# Reading substitutions in a minibinder for a PrcB C-terminal domain

The starting design is a 64-residue minibinder with three helices, modelled with its first helix lying across the strands and loops of its target, the PrcB C-terminal domain-containing protein of Natronocella acetinitrilica. All structures and binding outcomes here are computed, and none is measured.

Target sequence: MTNSKVPVEVLQSSAHCETTEAGYALRLAVDQAGFNDLARVARTGGSTTVLTEGQDVGVLVAMGERPTGGYALELAADEAVVEGAVATLVVTVMEPGPHDMVTMALTTPCLLLRVLGDNFDTVRAVDAAGNELARRSVPRHGGN

Starting design: NLSAFEREVRALIAVKLADYRQEGGDPEDIAYIQQLIRDGVSPVVIFLALLPIIEEHERRRAQQ

Modelled complex:
């Protein structure tokens, strides 16, 4: 059993991301331009984070469209477990309870993360109960 | 501290269970662990229940 861990930093959590997916999805970025696009989608109000190319991966976890407020994603652990070149992010899925007062408007929640490491070629998100939500290959196709 | 430790154990349980499922783990074992999570059982106790499940699974795969 050979596991390693890489640090994960939460940069933004938003209920109104500019995502179009109906359900869970991942978007990844490995350069500053791609990361700035993720930051715009996550409604950060401008880029303040400098991505270290070759060491950092920007990750946007999209929940998809939801019928009300009260939905969100939270990072469950400050590290991703890396095994077999797969980095696993554990997120807590927040949903409104049957008696919660929520806004009656469509939302598109997402979580913007920075993952510090380069020893993986795939990122996956799982929930706290071990269900895989999404996975995606890291786009390490850079030109000279 | 203890709160950070319990959070880390909970995350590791989720990772190991996801791997077990992807590797063709027994659905009854998966459902059992998920029920312990829903019941709010201590993360350490859940991990201790999960370990022998994973170890037997790995042993079976190594013998194929």
């Amino acid at each position: 059993m050979t596991n390693s861990k890489v640090p994960v930093e939460v940069l933004q959590s938003s209920a109104h991301c500019e995502t179009t997916e109906a359900g869970y999805a991942l978007r990844l970025a490995v350069d500053q331009a791609g990361f700035n696009d993720l930051a715009r989608v996550a409604r950060t109000g401008g880029s303040t984070t400098v991505l270290t190319e070759g060491q950092d991966v920007g990750v946007l976890v999209a929940m998809g469209e939801r019928p009300t407020g009260g939905y969100a994603l939270e990072l469950a652990a400050d590290e991703a477990v890396v095994e077999g070149a797969v980095a696993t992010l554990v997120v807590t899925v927040m949903e409104p309870g049957p008696h919660d007062m929520v806004t009656m408007a469509l939302t598109t929640p997402c979580l913007l993360l920075r993952v510090l490491g380069d020893n993986f070629d795939t990122v996956r998100a799982v929930d706290a109960a071990g269900n895989e939500l999404a996975r995606r290959s890291v786009p390490r196709h850079g030109g000279n | 501290n203890l709160s950070a430790f319990e959070r880390e154990v909970r995350a590791l349980i989720a990772v190991k269970l996801a791997d077990y499922r992807q590797e063709g783990g027994d659905p009854e074992d998966i459902a059992y662990i998920q029920q312990l999570i829903r019941d709010g059982v201590s993360p350490v106790v859940i991990f201790l229940a999960l370990l022998p499940i994973i170890e037997e699974h790995e042993r079976r795969r190594a013998q194929q």

Along helix 1, the binder's Ala11, Ala14, Val15, Leu17 and Ala18 rest on a patch formed by the target's Val81, Thr88, Val90, Val126, Ala128 and Gly130. Further along, the binder's Asp19, Arg21 and Gln22 make polar contacts with the target's Arg124, Asn131 and Arg135. From helix 2, Gln34 hydrogen-bonds to the target's Ala129 backbone and Asn131.

Each design is compared with the template, the best design so far, whose sequence it alters.

## p.Val15Phe and p.Ala18Arg

What happens when two side chains on helix 1 grow together? The pair is predicted to be very damaging. In the template, Val15 sits on the target's Val81 and Thr88, and Ala18 on its Val126 and Gly130. The new design has no reliable pose. Crowding is plausible, though either substitution could be responsible.

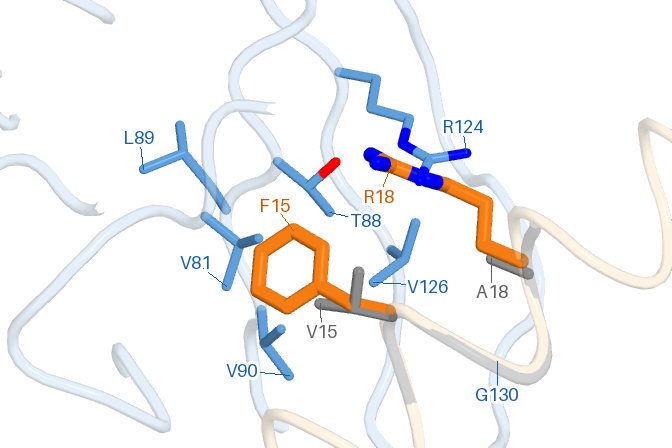
p.Val15Phe and p.Ala18Arg are overlaid on the template's pose, with old side chains gray, new ones orange and target residues, including Val81, Thr88 and Val126, blue. In every panel, a dashed line is a polar contact in that particular model; the text follows the consensus of the predictions, so the two can differ.

## p.Ala14Pro and p.Leu17Ala

How does helix 1 respond to a proline and a shortened leucine? Together they are predicted to impair binding severely. Ala14 normally touches the target's Val90 and Ala128, and Leu17 its Gly130, but the binder now lacks a dependable placement. Proline cannot donate a backbone hydrogen bond and may distort the helix, while alanine removes hydrophobic surface.

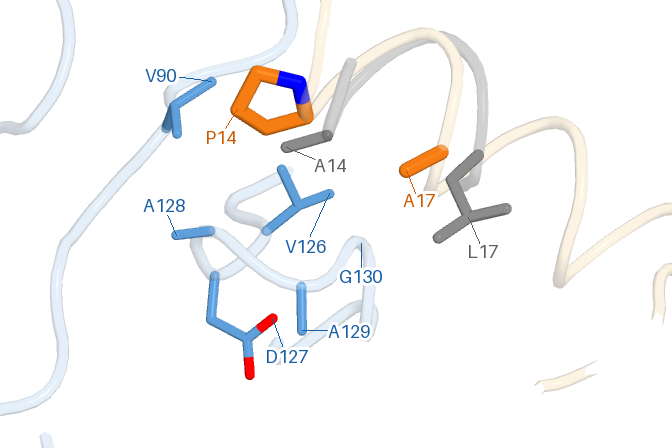
p.Ala14Pro and p.Leu17Ala are shown near the target's Val90, Ala128 and Gly130.

## p.Ala18Ile

What does isoleucine alone do at position 18? It is far inferior by the score. The alanine's methyl group fits against the target's Val126 and Gly130, whereas isoleucine yields no trustworthy pose. Glycine lets a helix approach closely, so a branched side chain probably has too little room.

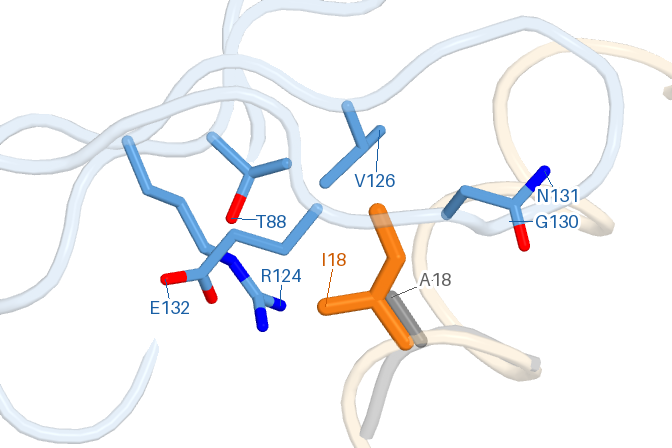
p.Ala18Ile is overlaid on the template's pose beside the target's Val126 and Gly130.

## p.Ala49Glu

Does a new charge on helix 3 matter? It is predicted to be harmless, with about the same result as the template, which stays. Neither alanine nor glutamate holds a contact with the target here. Elsewhere, the binder's Lys16 leaves the target's Met1 at no evident cost.

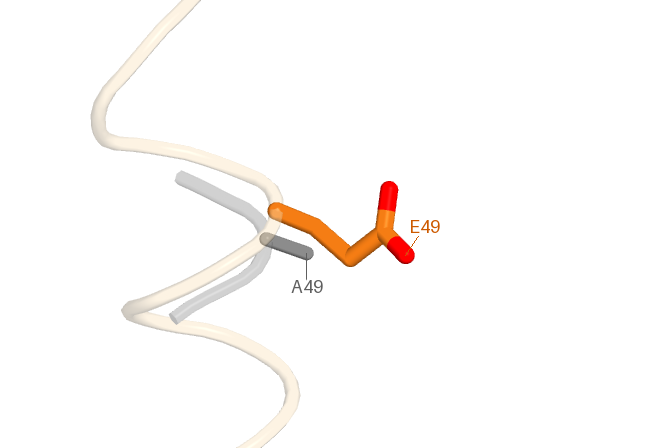
p.Ala49Glu is shown, with no target residue near enough to draw.

## p.Ile13Val

What comes of trimming one carbon from position 13? The substitution is predicted to improve binding, and this design becomes the template. Neither side chain steadily touches the target. However, the binder's Ile37 on helix 2 now settles against the target's Ala129, while Lys16 leaves the target's Met1. The helices may pack together a little differently, though the contacts do not establish a cause.

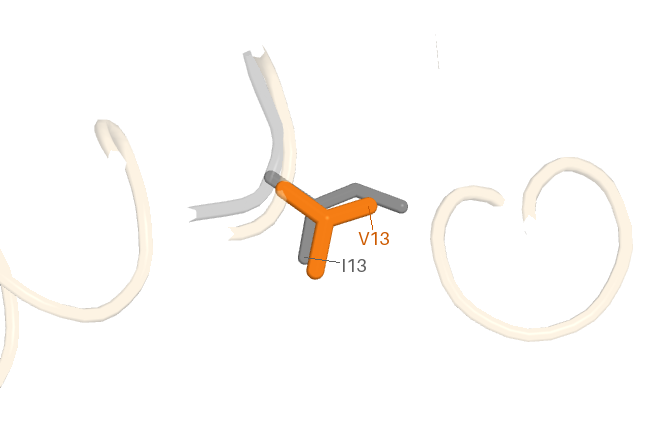
p.Ile13Val is shown, with no target residue within drawing range.

## p.Val15Tyr and p.Arg21Ala

How does gaining a ring while giving up an arginine work out? The combination is predicted to be highly harmful. Tyr15 keeps valine's contacts with the target's Val81 and Thr88 and adds a hydrogen bond to its Glu83. Ala21, however, loses arginine's hydrogen bond to the target's Asn131. That loss or the ring's bulk could explain the drop; an added hydrogen bond does not ensure a better design.

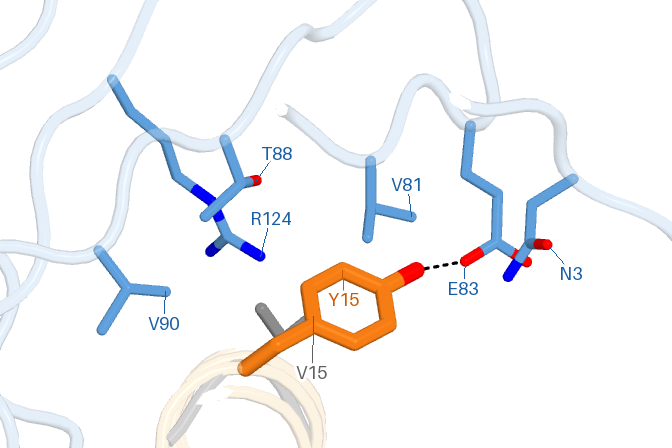
p.Val15Tyr is shown among the target's Val81, Glu83 and Thr88.

## p.Gln22Ala and p.Arg61Lys

What follows from shortening a glutamine and exchanging one basic residue for another? Both together are predicted to be tolerated, and the template is unchanged. Gln22 hydrogen-bonds to the target's Arg124 and Arg135, which alanine cannot do. Position 61, on helix 3, has no lasting target contact in either form. The glutamine's bonds seem to add little, perhaps because water serves those arginines equally well.

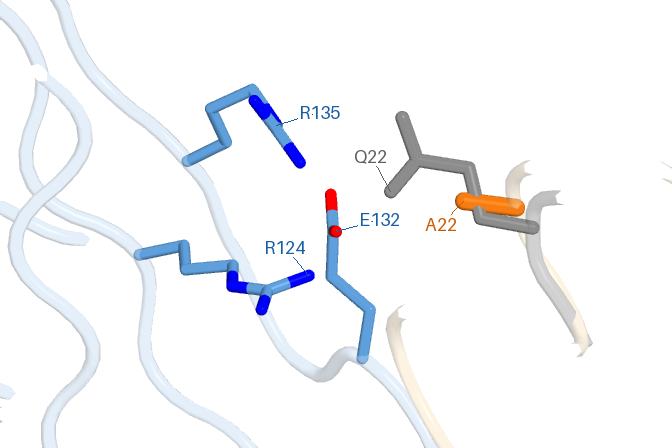
p.Gln22Ala is shown facing the target's Arg124 and Arg135.

## p.Leu17Lys

What is the effect of a charge at position 17? Lysine is predicted to be severely damaging. Leucine lies against the target's Gly130, and with lysine no convincing pose emerges. The leucine may support the binder's own fold as well as the interface, a role that charged lysine and small alanine would both fill poorly.

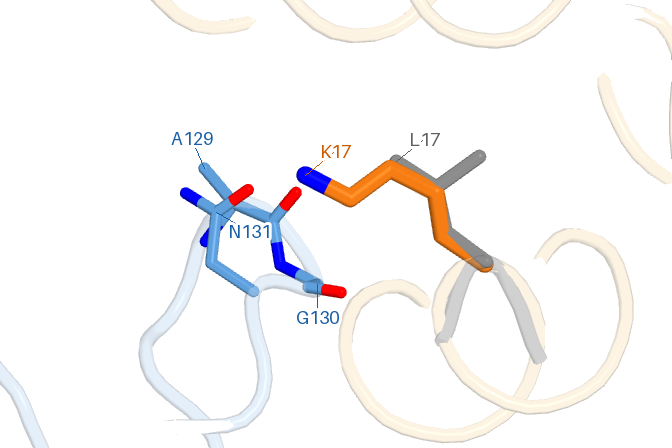
p.Leu17Lys is overlaid on the template's pose near the target's Ala129, Gly130 and Asn131.

## p.Arg21Leu and p.Gln22Lys

What if the positive charge moves one residue along the helix? This design is much inferior by the score. Leu21 only grazes the target's Asn131, to which arginine hydrogen-bonds. Lys22 trades glutamine's hydrogen bonds for likely repulsion from the target's Arg135.

Helix 2 also loosens, as Gln34 loses the target's Asn131 and Ile37 loses its Ala129. A new hydrogen bond from the binder's Arg10 to the target's Ala76 backbone evidently does not compensate.

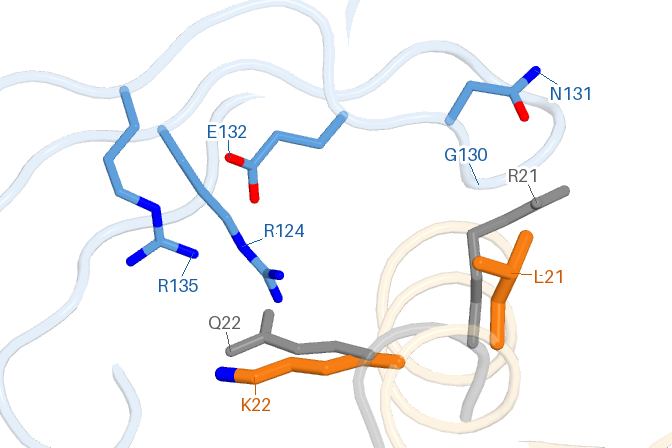
p.Arg21Leu and p.Gln22Lys are shown with the target's Arg124, Asn131 and Arg135.

## p.Ala14Glu and p.Arg21His

How do glutamate and histidine fare on helix 1? They are predicted to impair binding greatly. The template's Ala14 meets the target's Val90 and Ala128, and Arg21 bonds to its Asn131, but the new design's position is uncertain. Glutamate would press a charge onto a nonpolar patch, and histidine may be too short to replace arginine. Their effects cannot be separated.

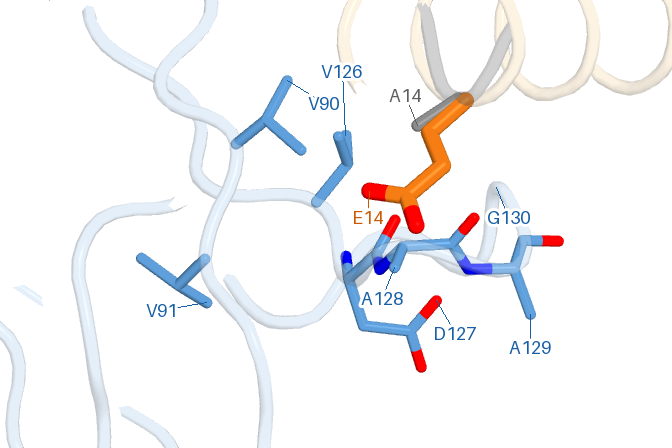
p.Ala14Glu is overlaid on the template's pose beside the target's Val90 and Ala128.

## p.Val15Ala

What does a smaller side chain do at position 15? Alanine is predicted to be very harmful. Valine covers the target's Val81 and Thr88, and without its two methyl groups the binder finds no reliable pose. Since this substitution stands alone, it suggests that valine's hydrophobic packing helps anchor the helix.

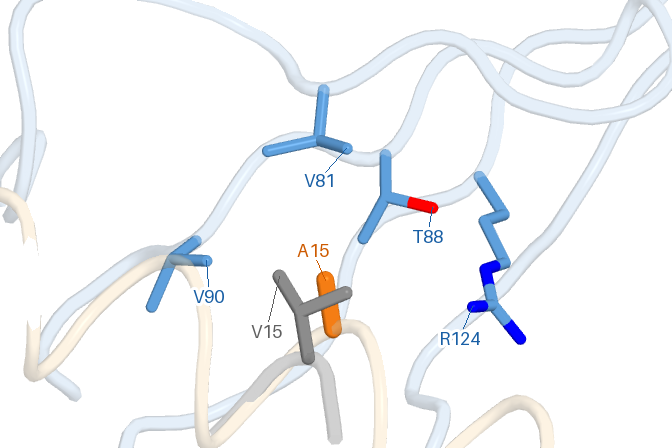
p.Val15Ala is shown near the target's Val81, Thr88 and Val90.

## p.Ala11Tyr and p.Ala18Asn

What happens when two alanines become larger and more polar? By the score, the result is far inferior. In the template, Ala11 rests on the target's Val90 and Ala18 on its Gly130; the new design cannot be placed with confidence. Either replacement could hold the helix away from the surface.

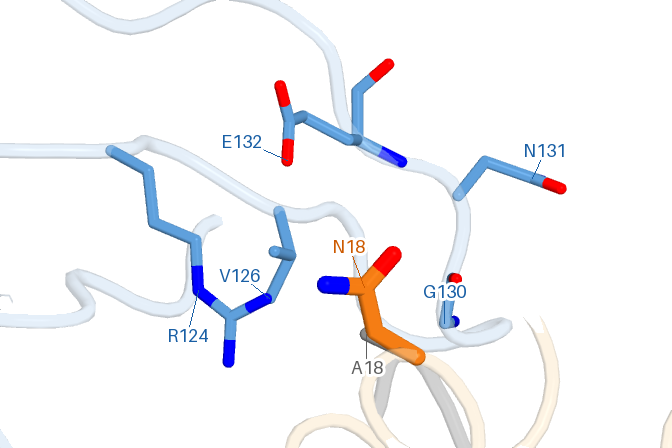
p.Ala18Asn is overlaid on the template's pose near the target's Val126 and Gly130.

## p.Ala18Leu and p.Arg21Asn

How does leucine at 18 combine with asparagine at 21? The pair is predicted to be strongly damaging. No dependable pose remains to preserve Ala18's fit on the target's Gly130 or Arg21's bond to its Asn131. Leucine may crowd the site as isoleucine seems to, although asparagine's shorter reach could also contribute.

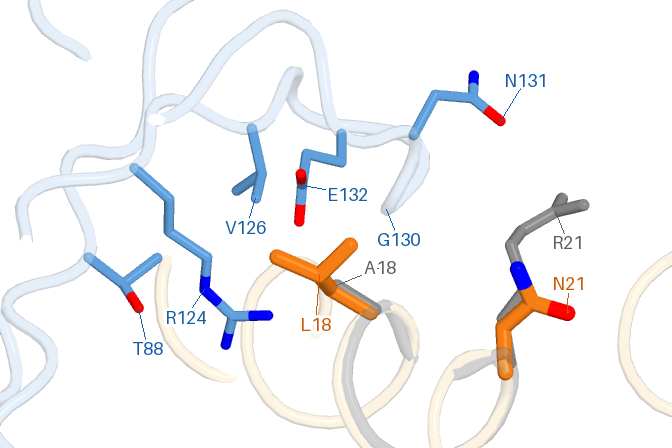
p.Ala18Leu and p.Arg21Asn are overlaid on the template's pose by the target's Val126, Gly130 and Asn131.

## p.Gln22Glu and p.Val41Glu

What do two added negative charges bring? They are predicted to be advantageous, and both enter the template. Where glutamine makes hydrogen bonds, Glu22 forms salt bridges with the target's Arg124 and Arg135, despite the like charge of its nearby Glu132. Position 41, in a loop, has no steady target contact before or after. The salt bridges are the likelier explanation, but neither substitution is tested alone.

The binder's Leu17 also loses touch with the target's Gly130, so that contact alone probably does not explain the earlier sensitivity of position 17.

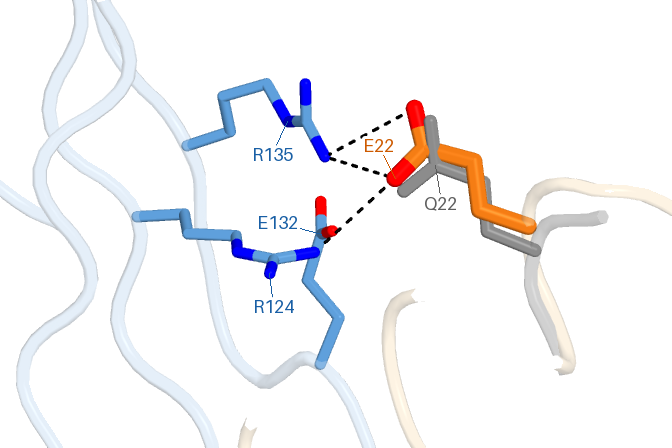
p.Gln22Glu is shown with the target's Arg124, Glu132 and Arg135.

## p.Ala18Ser and p.Glu22Ile

What comes of adding a hydroxyl at 18 and a hydrophobic side chain at 22? This design is inferior by the score. Ser18 keeps alanine's contact with the target's Gly130 and adds a hydrogen bond to its Arg124, while Leu17 regains the target's Gly130. Ile22 forfeits both salt bridges and merely brushes the target's Arg124, Glu132 and Arg135. Serine seems small enough to fit, making the lost charge pairing the more likely cause.

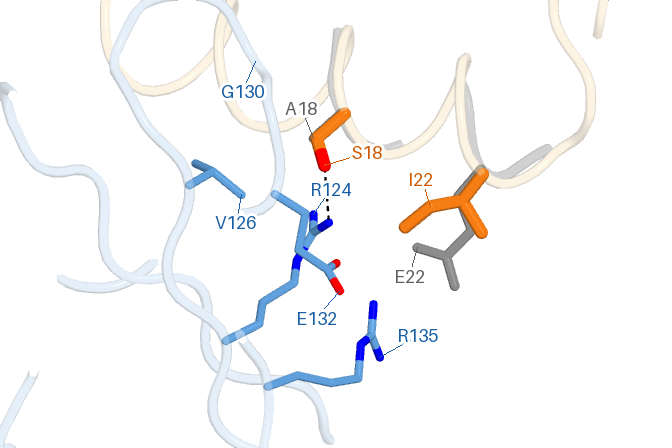
p.Ala18Ser and p.Glu22Ile are shown near the target's Arg124, Gly130 and Arg135.

## p.Lys16Ile and p.Asp19Glu

How does the design respond to removing one charge and extending another? The substitutions are predicted to be very harmful together. Lys16 makes only glancing contact with the target's Asn3, and isoleucine makes no steady contact. Asp19 forms a salt bridge with the target's Arg124 while lying near its acidic Glu83. Glu19 loses the bridge but stays near that like charge, which removing lysine may leave less well balanced.

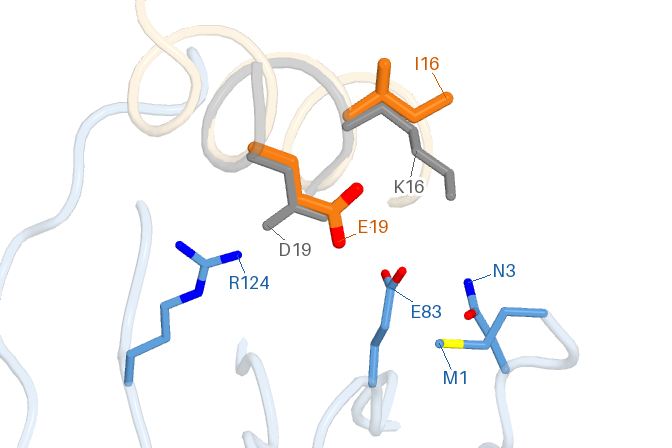
p.Lys16Ile and p.Asp19Glu are shown with the target's Asn3, Glu83 and Arg124.

## p.Asp19Thr and p.Arg21Lys

What about a neutral residue at 19 and a different basic one at 21? The pair is predicted to be helpful, and both are carried forward. Thr19 gives up aspartate's salt bridge but hydrogen-bonds to the target's Glu83 and Arg124, and also nestles against Glu83. A hydroxyl can both donate and accept, which suits a site between opposite charges.

Lys21 retains the hydrogen bond to the target's Asn131. The binder's Lys16 gains a hydrogen bond to the target's Asn3 and a salt bridge with its Glu83. Relief of repulsion at 19 may drive the gain, although Lys21 could share the credit.

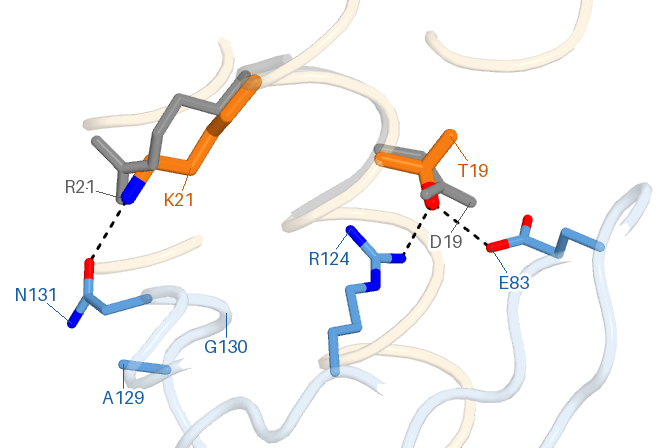
p.Asp19Thr and p.Arg21Lys are shown with the target's Glu83, Arg124 and Asn131.

## The resulting design and what the target favors

The best design overall carries p.Ile13Val, p.Asp19Thr, p.Arg21Lys, p.Gln22Glu and p.Val41Glu. It is far superior to the start by the score, and its interface is predicted with confidence.

Final design: NLSAFEREVRALVAVKLATYKEEGGDPEDIAYIQQLIRDGESPVVIFLALLPIIEEHERRRAQQ

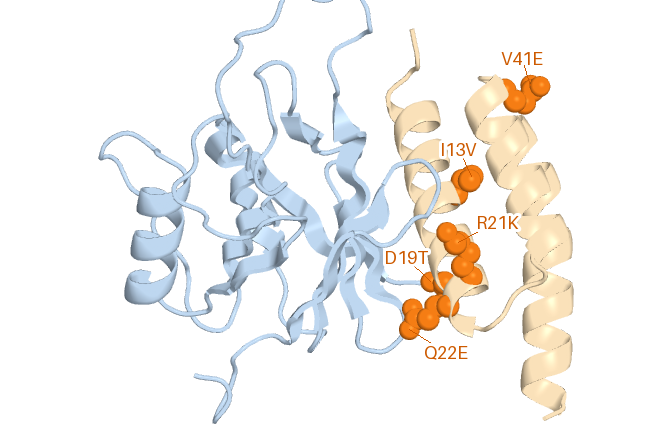
The final complex has the target in pale blue, the binder in pale orange and the side chains that differ from the start as orange spheres.

The predictions favor a close, nonpolar fit along helix 1: valine at 15 on the target's Val81 and Thr88, and alanines at 11, 14 and 18 over its Val90, Ala128, Val126 and Gly130. Single substitutions support keeping Val15, Leu17 and Ala18; the evidence for Ala11 and Ala14 comes only from pairs. Away from the interface, valine is preferred to isoleucine at 13.

Around this patch, the predictions favor matched polar groups: lysine at 16 for the target's Glu83, threonine at 19 between its Glu83 and Arg124, a long basic side chain at 21 for its Asn131, and glutamate at 22 for its Arg124 and Arg135. These preferences also rest on paired substitutions. Gln34 and Ile37 complete the modelled interface at the target's Ala129 loop.

The models argue against bulk at 18, shrinking Val15 and charging position 17. Less directly, they discourage proline or large side chains on the alanine face, an acid at 19 and a positive charge at 22.